The starting design is an antibody Fv modelled against a Type II secretion system protein GspG C-terminal domain-containing protein from Planctomycetia. Every structure and outcome here reflects a prediction model's view of the interface, not a lab measurement.

Target: MLLLLAVSPGCNKYDYVLAQTNNLRAISLACQLYHSSYGTYPEELIEPELAPFLGGDFTLLVDEWGNSVNYQVTEKGFVLSSPGPDGESGTDDDIHMTHPEPDQ

Starting design: VH: EVQLQESGPSLVKPSQTLSLTCSVTGDSKSRNYWSWIRKFPGNKLEYMGYILYSGSTDYHPSLKSRISITRDTSKNQHYLQLSSVTTEDTATYYCANLNRYYWGEGTLVTVSA VL: DIVLTQSPATLSVTPGDSVSLSCRASQSIKLFLHWYQQKSHESPRLLIKYASKLESGIPSRFSGSGSGTDFTLSINSVETEDFGMYFCQQFRKVLSTFGGGTKLEIK

Structure prediction before any mutation:
């Protein structure tokens, strides 16, 4: 069985998770800069006025596994999440980032 | 409901400036950006450019020397100006909010001597 | 510049046929592609969002697939109301572009 070889040439779990964590940090910073400029957080990530803070286009809004980054505005900020390799939200391989960070 | 309506002259002579107004009704408080798109005879669509809520604009490279998109937020209107028109600018012109998928009904502008 | 090339330019079919329309991007646009329908004397109508997400109110005979540079709109069992123009739109960049269109017409 060559299953491991068939999936392995770009399969570096730590590289993808680290890259996507950094992508979420970049998106979080963009939303914070948007808030500084406009007084509110974006209602959704696919807003043209967010693009300058994202590096000029919407490339970051699809995660390293080809899924849309999830975004939810909260009373005090927002939550970002990436479904991870399984593509399902709410599973153990989700990468998430909350702004402002919880007290814990 | 949000409604967009284009208005302006339907006939413009070559070398003149085409000027259109988009009037927006039923939109209350969302940040929006406004786009102009045109459909040529032969059914091709061209994205002409946009104006953001901030007032910043960007335009299709082939139009940059001739196009201006502006707005008057107190009238809830935005405007297209296209200078030095030729018969190749004959098209149906739409205003739109592509972020929220609203399109105006379109207005045919014919450029003819 | 992101160029979208649609093919075929014209597709002549009989109601009941199933068809596929192609949109190819000159560089990767990931999932940032919409499909629109436009009938004569009407504004464009959104069919498919993000390459594959069916818009609310659109019949389930429409579907979209693809990512990156190759995208397909499929219509299973074309109905008489489906004839008209079909456009793809990339929105990876705010300054968007449209494909050249495919005309779906009765054979």
């Amino acid at each position: 069985m060559l299953l491991l070889l068939a999936v392995s040439p770009g399969c570096n779990k730590y590289d993808y998770v680290l890259a996507q964590t950094n992508n979420l940090r970049a998106i979080s910073l963009a939303c914070q800069l948007y808030h500084s400029s406009y007084g509110t957080y974006p209602e959704e990530l696919i807003e043209p006025e967010l693009a300058p803070f994202l590096g000029g286009d919407f490339t970051l809004l699809v995660d390293e596994w080809g899924n849309s980054v999830n975004y939810q505005v909260t009373e005090k900020g927002f939550v970002l999440s990436s479904p991870g390799p399984d593509g399902e939200s709410g599973t153990d391989d989700d990468i998430h980032m909350t702004h402002p960070e919880p007290d814990q | 409901e949000v409604q967009l309506q284009e208005s302006g002259p339907s006939l413009v002579k070559p070398s003149q400036t085409l000027s259109l107004t988009c009037s927006v009704t039923g939109d209350s408080k969302s940040r929006n950006y406004w786009s102009w798109i045109r459909k040529f005879p032969g059914n091709k669509l061209e994205y002409m450019g946009y104006i953001l809520y901030s007032g910043s604009t960007d335009y299709h490279p082939s139009l940059k020397s001739r196009i201006s998109i502006t707005r008057d937020t107190s009238k809830n209107q935005h405007y297209l100006q296209l200078s030095s028109v030729t018969t190749e600018d004959t098209a149906t012109y739409y205003c739109a909010n592509l972020n929220r998928y609203y399109w105006g009904e379109g207005t045919l502008v014919t450029v003819s001597a | 510049d992101i160029v979208l090339t649609q093919s075929p330019a014209t597709l002549s079919v009989t109601p009941g046929d199933s068809v596929s329309l192609s949109c190819r991007a000159s560089q990767s646009i990931k999932l940032f592609l919409h499909w629109y329908q436009q009938k004569s004397h009407e504004s464009p109508r959104l069919l498919i969002k993000y390459a594959s997400k069916l818009e609310s109110g659109i019949p389930s005979r429409f579907s979209g697939s693809g990512s990156g540079t190759d995208f397909t709109l499929s219509i299973n069992s074309v109905e008489t109301e489906d004839f008209g123009m079909y456009f793809c739109q990339q929105f990876r960049k705010v300054l968007s572009t449209f494909g050249g269109g495919t005309k779906l017409e009765i054979k």

Numbering runs sequentially along each chain. Heavy-chain R31 hydrogen-bonds to target T40 and the backbone of Y38, while heavy-chain Y33, L52 and Y53 cover the target's helical P48 and E49. Light-chain F32, F91 and V94 meet a hydrophobic patch around target I46, P48 and F58, and light-chain R92 forms a salt bridge with target D57. This design is the first running best.

Per the run, heavy-chain R31M with Y53F appears to compromise predicted binding. Methionine cannot reproduce arginine's hydrogen bonds to target Y38 and T40, and phenylalanine drops a hydroxyl from the ring beside target E49. The model cannot place this candidate reliably, so its new contacts are unknown.

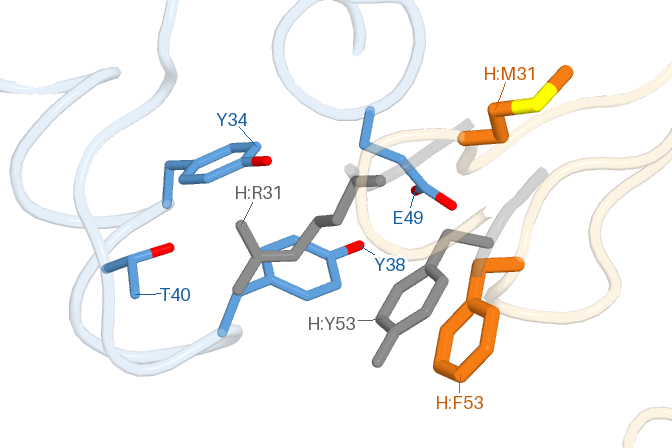
Heavy-chain R31M and Y53F near target Y34, Y38, T40 and E49, with old side chains gray, new ones orange and target residues blue. These views use one predicted model apiece and draw its polar contacts as dashes; a bond that most other predictions lack is treated as absent in the text.

Entry — heavy-chain R31V with light-chain Y50I: a predicted regression from the running best. Valine is short and nonpolar where arginine reached target Y38 and T40, and the replaced tyrosine only grazed target I46. The docking is uncertain, but the lost hydrogen bonds are a plausible cost.

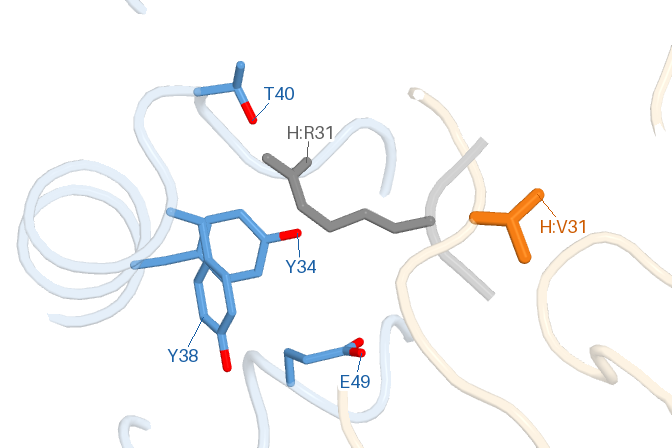
Heavy-chain R31V with target Y34, Y38, T40 and E49.

Heavy-chain R31H with light-chain L31S is expected to weaken binding sharply. Histidine can hydrogen-bond but lacks arginine's reach, and serine gives up the leucine surface that lay against target V62. No dependable pose emerges, and either mutation could be responsible.

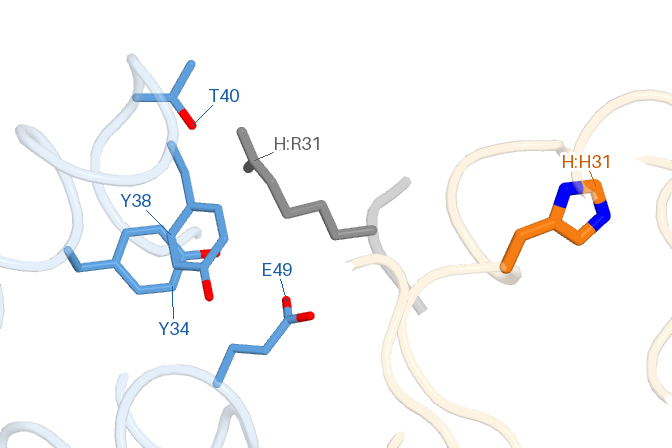
Heavy-chain R31H, laid onto the earlier design's pose, with target Y34, Y38, T40 and E49.

The thing to know about heavy-chain R31L with light-chain R92I is that it weakens the predicted interaction. Both arginines become hydrocarbon, unable to keep the hydrogen bonds at target Y38 and T40 or the salt bridge to D57. The candidate's placement is unresolved.

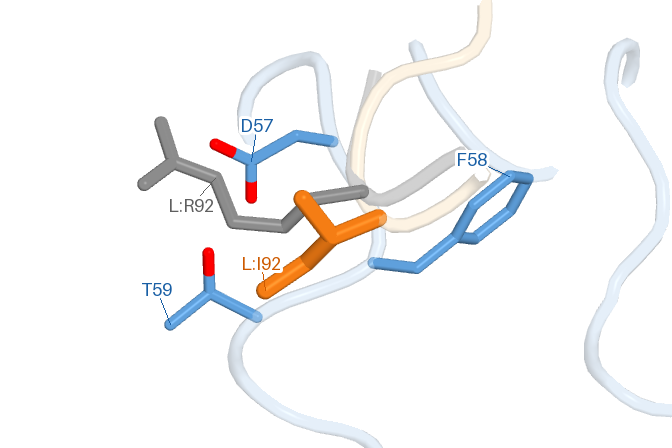
Light-chain R92I with target D57, F58 and T59.

Following heavy-chain Y53F with light-chain F91V and K93L, the target is predicted to be bound far better than by the running best. Heavy-chain F53 still rests on target E49 and hydrogen-bonds to it through its own backbone, so the hydroxyl seems dispensable. Light-chain L93 settles against target D57, which lysine only brushed. Light-chain V91 gives up target I46 and merely skims F58, and light-chain F32 loses target L61. These mixed changes do not readily explain so large a gain. All three mutations enter the running best.

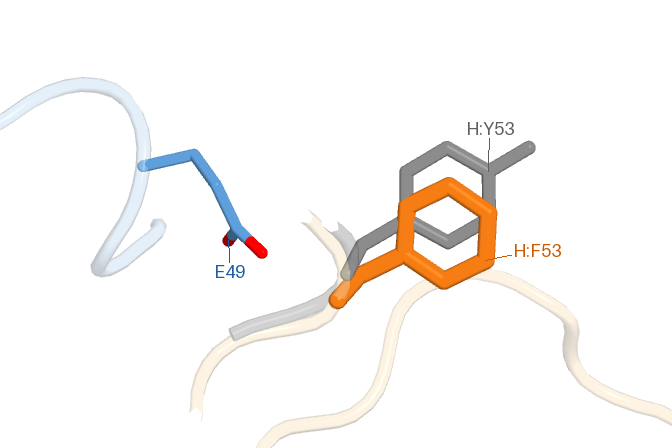
Heavy-chain Y53F with target E49.

Evaluated light-chain K30M with R92Y. This candidate is predicted to bind far more weakly than the running best. The lysine donated hydrogen bonds to the target backbone at T59 and V62, and the arginine engaged target D57 and T59. No trustworthy pose results, perhaps because both positive charges vanish beside an acidic stretch of the target.

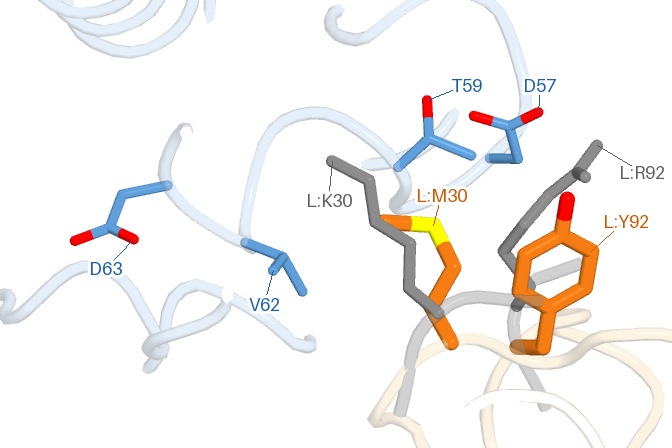
Light-chain K30M and R92Y with target D57, T59, V62 and D63.

Per the run, heavy-chain R31M and F53L with light-chain L93D appear to compromise predicted binding severely. The arginine's hydrogen bonds, by now to target Y34 and T40, are forfeited, as is the ring over target E49. The new aspartate would also face target D57, inviting repulsion. With the docking unsettled, these remain possibilities.

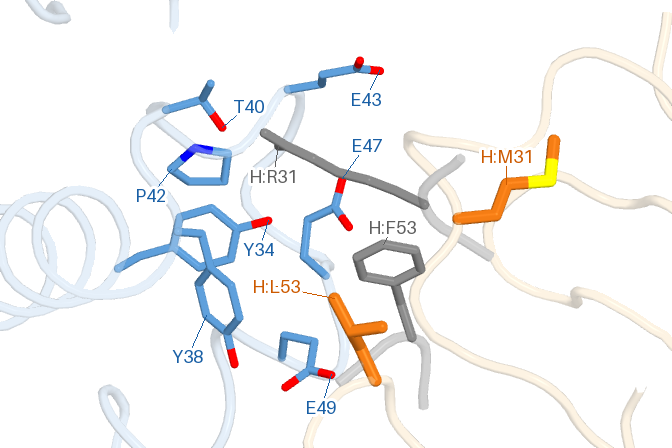
Heavy-chain F53L and R31M with target Y34, Y38, T40, P42, E43, E47 and E49.

Entry — heavy-chain N99Y with light-chain V91F: a predicted improvement on the running best. The asparagine had no lasting contact in that design, whereas tyrosine spreads across target I46, P48 and F58, nonpolar side chains well suited to an aromatic ring. The restored light-chain F91 returns to target I46, and heavy-chain L52 picks up target P52. Fuller coverage of the hydrophobic patch probably explains the gain, and both mutations carry forward.

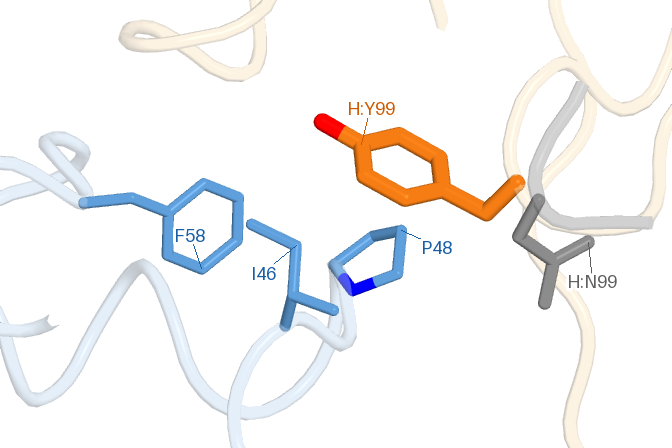
Heavy-chain N99Y with target I46, P48 and F58.

Heavy-chain K29Y and N32K with light-chain R92M are expected to weaken binding. Heavy-chain Y29 trades a salt bridge with target E43 for a glancing touch, and heavy-chain K32 stays as marginal to target E49 as asparagine was. Light-chain M92 keeps the backbone hydrogen bond to target F58 and lies against T59, but loses the D57 salt bridge and T59 hydrogen bond. The missing charge pairs are likely costs.

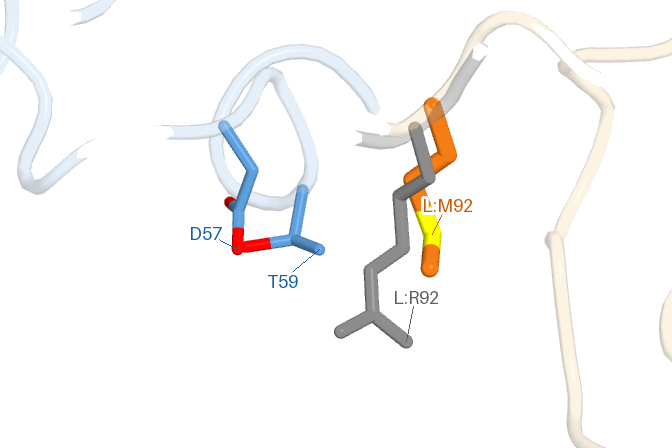
Light-chain R92M with target D57 and T59.

The thing to know about heavy-chain R31K, Y33R and F53Y is that together they greatly weaken the predicted interaction. Lysine fails to keep arginine's hydrogen bonds to target Y34 and T40, and heavy-chain Y53 loses the backbone hydrogen bond to target E49. Heavy-chain R33 and R100 gain salt bridges to target E49 and E43 respectively, while light-chain K30 loosens from target T59 and V62. The new charge pairs apparently cannot repay these losses.

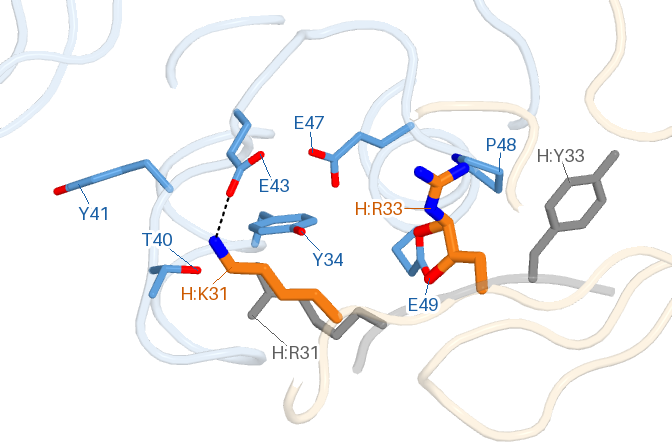
Heavy-chain R31K and Y33R with target Y34, T40, Y41, E43, E47, P48 and E49.

Following heavy-chain Y33L with light-chain F32Y and V94P, the target is predicted to be bound far worse than by the running best. The mutations remove a ring from target P48, add a hydroxyl amid target I46, F58 and V62, and constrain the loop beside P48 and F58. Any of these could disturb the hydrophobic contact, but the model offers no reliable arrangement to show which.

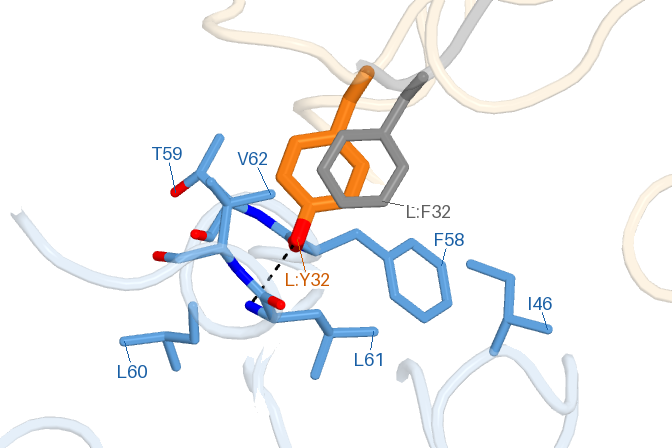
Light-chain F32Y with target I46, F58, T59, L60, L61 and V62.

Evaluated heavy-chain Y99R with light-chain Y50F and F91L. This candidate is predicted to bind far more weakly than the running best. Arginine abandons target I46, P48 and F58 for salt bridges with E43, E44 and E47. Light-chain F50 keeps tyrosine's contact with target I46, but light-chain L91 hardly reaches it, and heavy-chain F53 slips off target Y38 and E49. Covering the hydrophobic patch seems worth more than pairing with nearby glutamates.

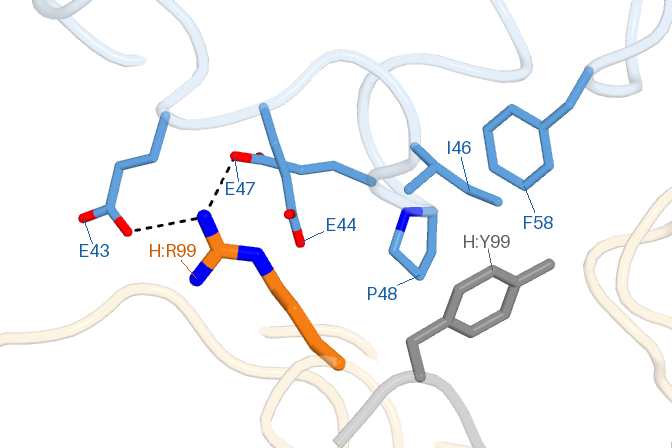
Heavy-chain Y99R with target E43, E44, I46, E47, P48 and F58.

Per the run, heavy-chain Y99N with light-chain V94M appears to compromise predicted binding. Asparagine retains only target P48, releasing I46 and F58. Methionine keeps valine's contacts and extends to target A51 and G56, with a backbone hydrogen bond to G56. Losing the tyrosine ring probably outweighs that extra reach.

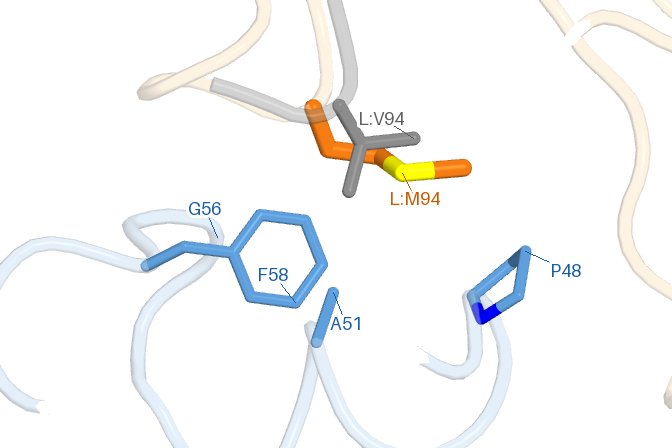
Light-chain V94M with target P48, A51, G56 and F58.

Entry — heavy-chain L52F with Y99P: a large predicted regression from the running best. Phenylalanine adds bulk where leucine fitted against target P48 and P52. Proline removes the ring spanning target I46, P48 and F58 and may reshape CDR-H3. The pose is too uncertain to separate these effects.

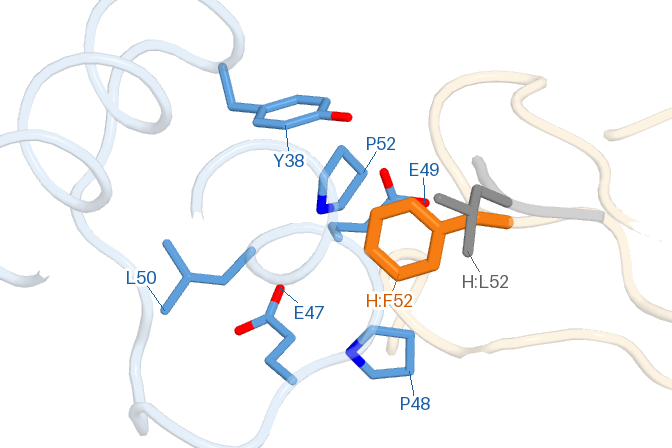
Heavy-chain L52F, laid onto the earlier design's pose, with target Y38, E47, P48, E49, L50 and P52.

Light-chain F91L with V94P is expected to weaken binding substantially. Leucine only brushes target I46, where phenylalanine sat firmly. Proline keeps valine's contacts with target P48 and F58 and adds A51, while heavy-chain L52 loses target P52. Poorer coverage of I46 or a stiffer CDR-L3 may contribute, though the modest contact changes do not account for the size of the drop.

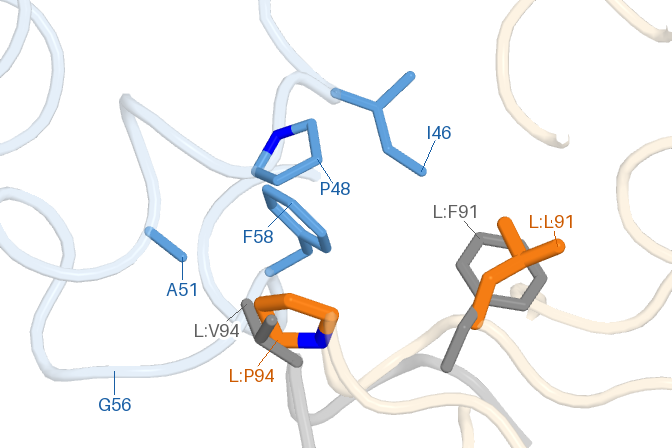
Light-chain V94P and F91L with target I46, P48, A51, G56 and F58.

The thing to know about light-chain L31F with V94L is that it strengthens the predicted interaction. Phenylalanine turns a faint touch on target V62 and S68 into solid contact. Leucine gives up target F58 but keeps P48, reaches A51, P52 and G56, and forms a backbone hydrogen bond with G56. The larger nonpolar side chains seem to fill out the interface enough to offset light-chain K30 losing its hydrogen bonds to the target backbone. Both join the running best.

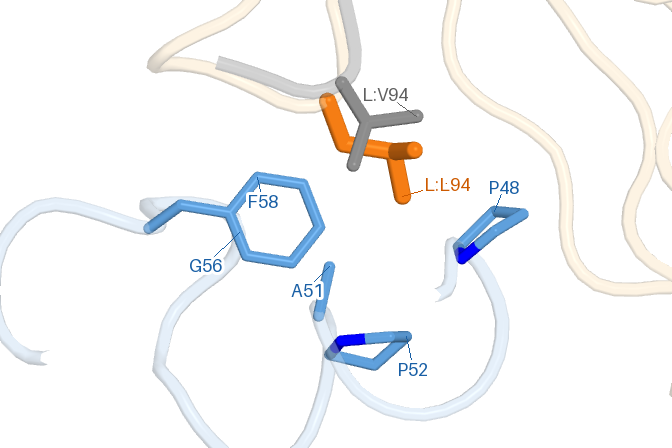
Light-chain V94L with target P48, A51, P52, G56 and F58.

Following heavy-chain L52W with light-chain R92K, the target is predicted to be bound far worse than by the running best. Tryptophan may crowd target P48, E49 and P52, where leucine lay. Lysine preserves the charge but may not engage target D57 and T59 together as arginine did. The model finds no convincing docking to test either idea.

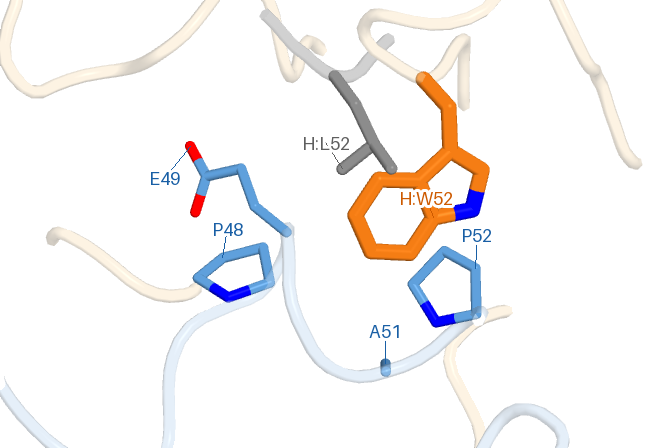
Heavy-chain L52W with target P48, E49, A51 and P52.

Evaluated heavy-chain L52Y with light-chain R92Y. This candidate is predicted to bind far more weakly than the running best. Another ring replaces the leucine beside target P48 and P52, and the charge that paired with target D57 is gone. Its placement is again doubtful, leaving crowding and the lost salt bridge as inferences.

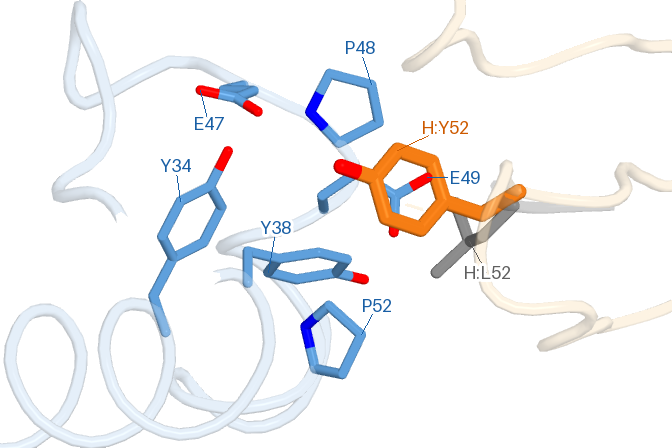
Heavy-chain L52Y, laid onto the earlier design's pose, with target Y34, Y38, E47, P48, E49 and P52.

The overall best carries heavy-chain Y53F and N99Y with light-chain L31F, K93L and V94L. It is predicted to bind far better than the starting design, and its interface is modelled with confidence.

Final design: VH: EVQLQESGPSLVKPSQTLSLTCSVTGDSKSRNYWSWIRKFPGNKLEYMGYILFSGSTDYHPSLKSRISITRDTSKNQHYLQLSSVTTEDTATYYCANLYRYYWGEGTLVTVSA VL: DIVLTQSPATLSVTPGDSVSLSCRASQSIKFFLHWYQQKSHESPRLLIKYASKLESGIPSRFSGSGSGTDFTLSINSVETEDFGMYFCQQFRLLLSTFGGGTKLEIK

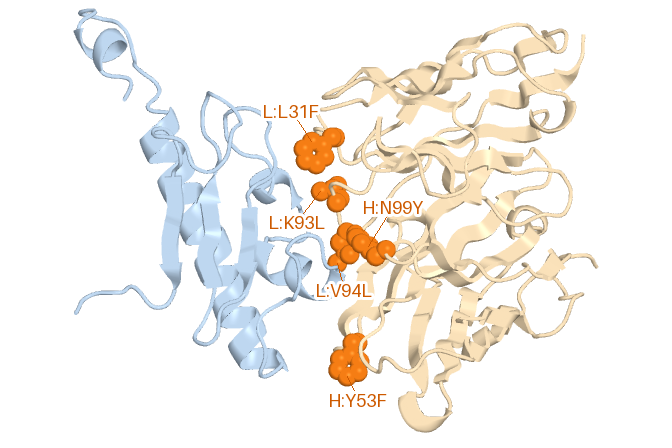
The final complex, with the target pale blue, the binder pale orange and side chains that differ from the start as orange spheres.

The predictions favor broad nonpolar coverage of target I46, P48 and F58, supplied by aromatic rings at heavy-chain 33 and 99 and light-chain 32 and 91. Valine at light-chain 91 did appear in one much improved candidate, so that ring may not be essential. Around the patch, they favor leucine at heavy-chain 52 and light-chain 94 against target P48 and P52, leucine at light-chain 93 beside D57, and phenylalanine at heavy-chain 53 over E49 and light-chain 31 over V62.

At the polar edges, they favor arginine at heavy-chain 31 for target Y34 and T40, and at light-chain 92 for target D57 and T59. Every candidate replacing either fared worse, even with lysine. The predictions also disfavor aromatic bulk at heavy-chain 52, proline at heavy-chain 99 or light-chain 94, and trading hydrophobic coverage for salt bridges to the target's glutamates. Because the mutations came in groups, each preference is an inference from combinations.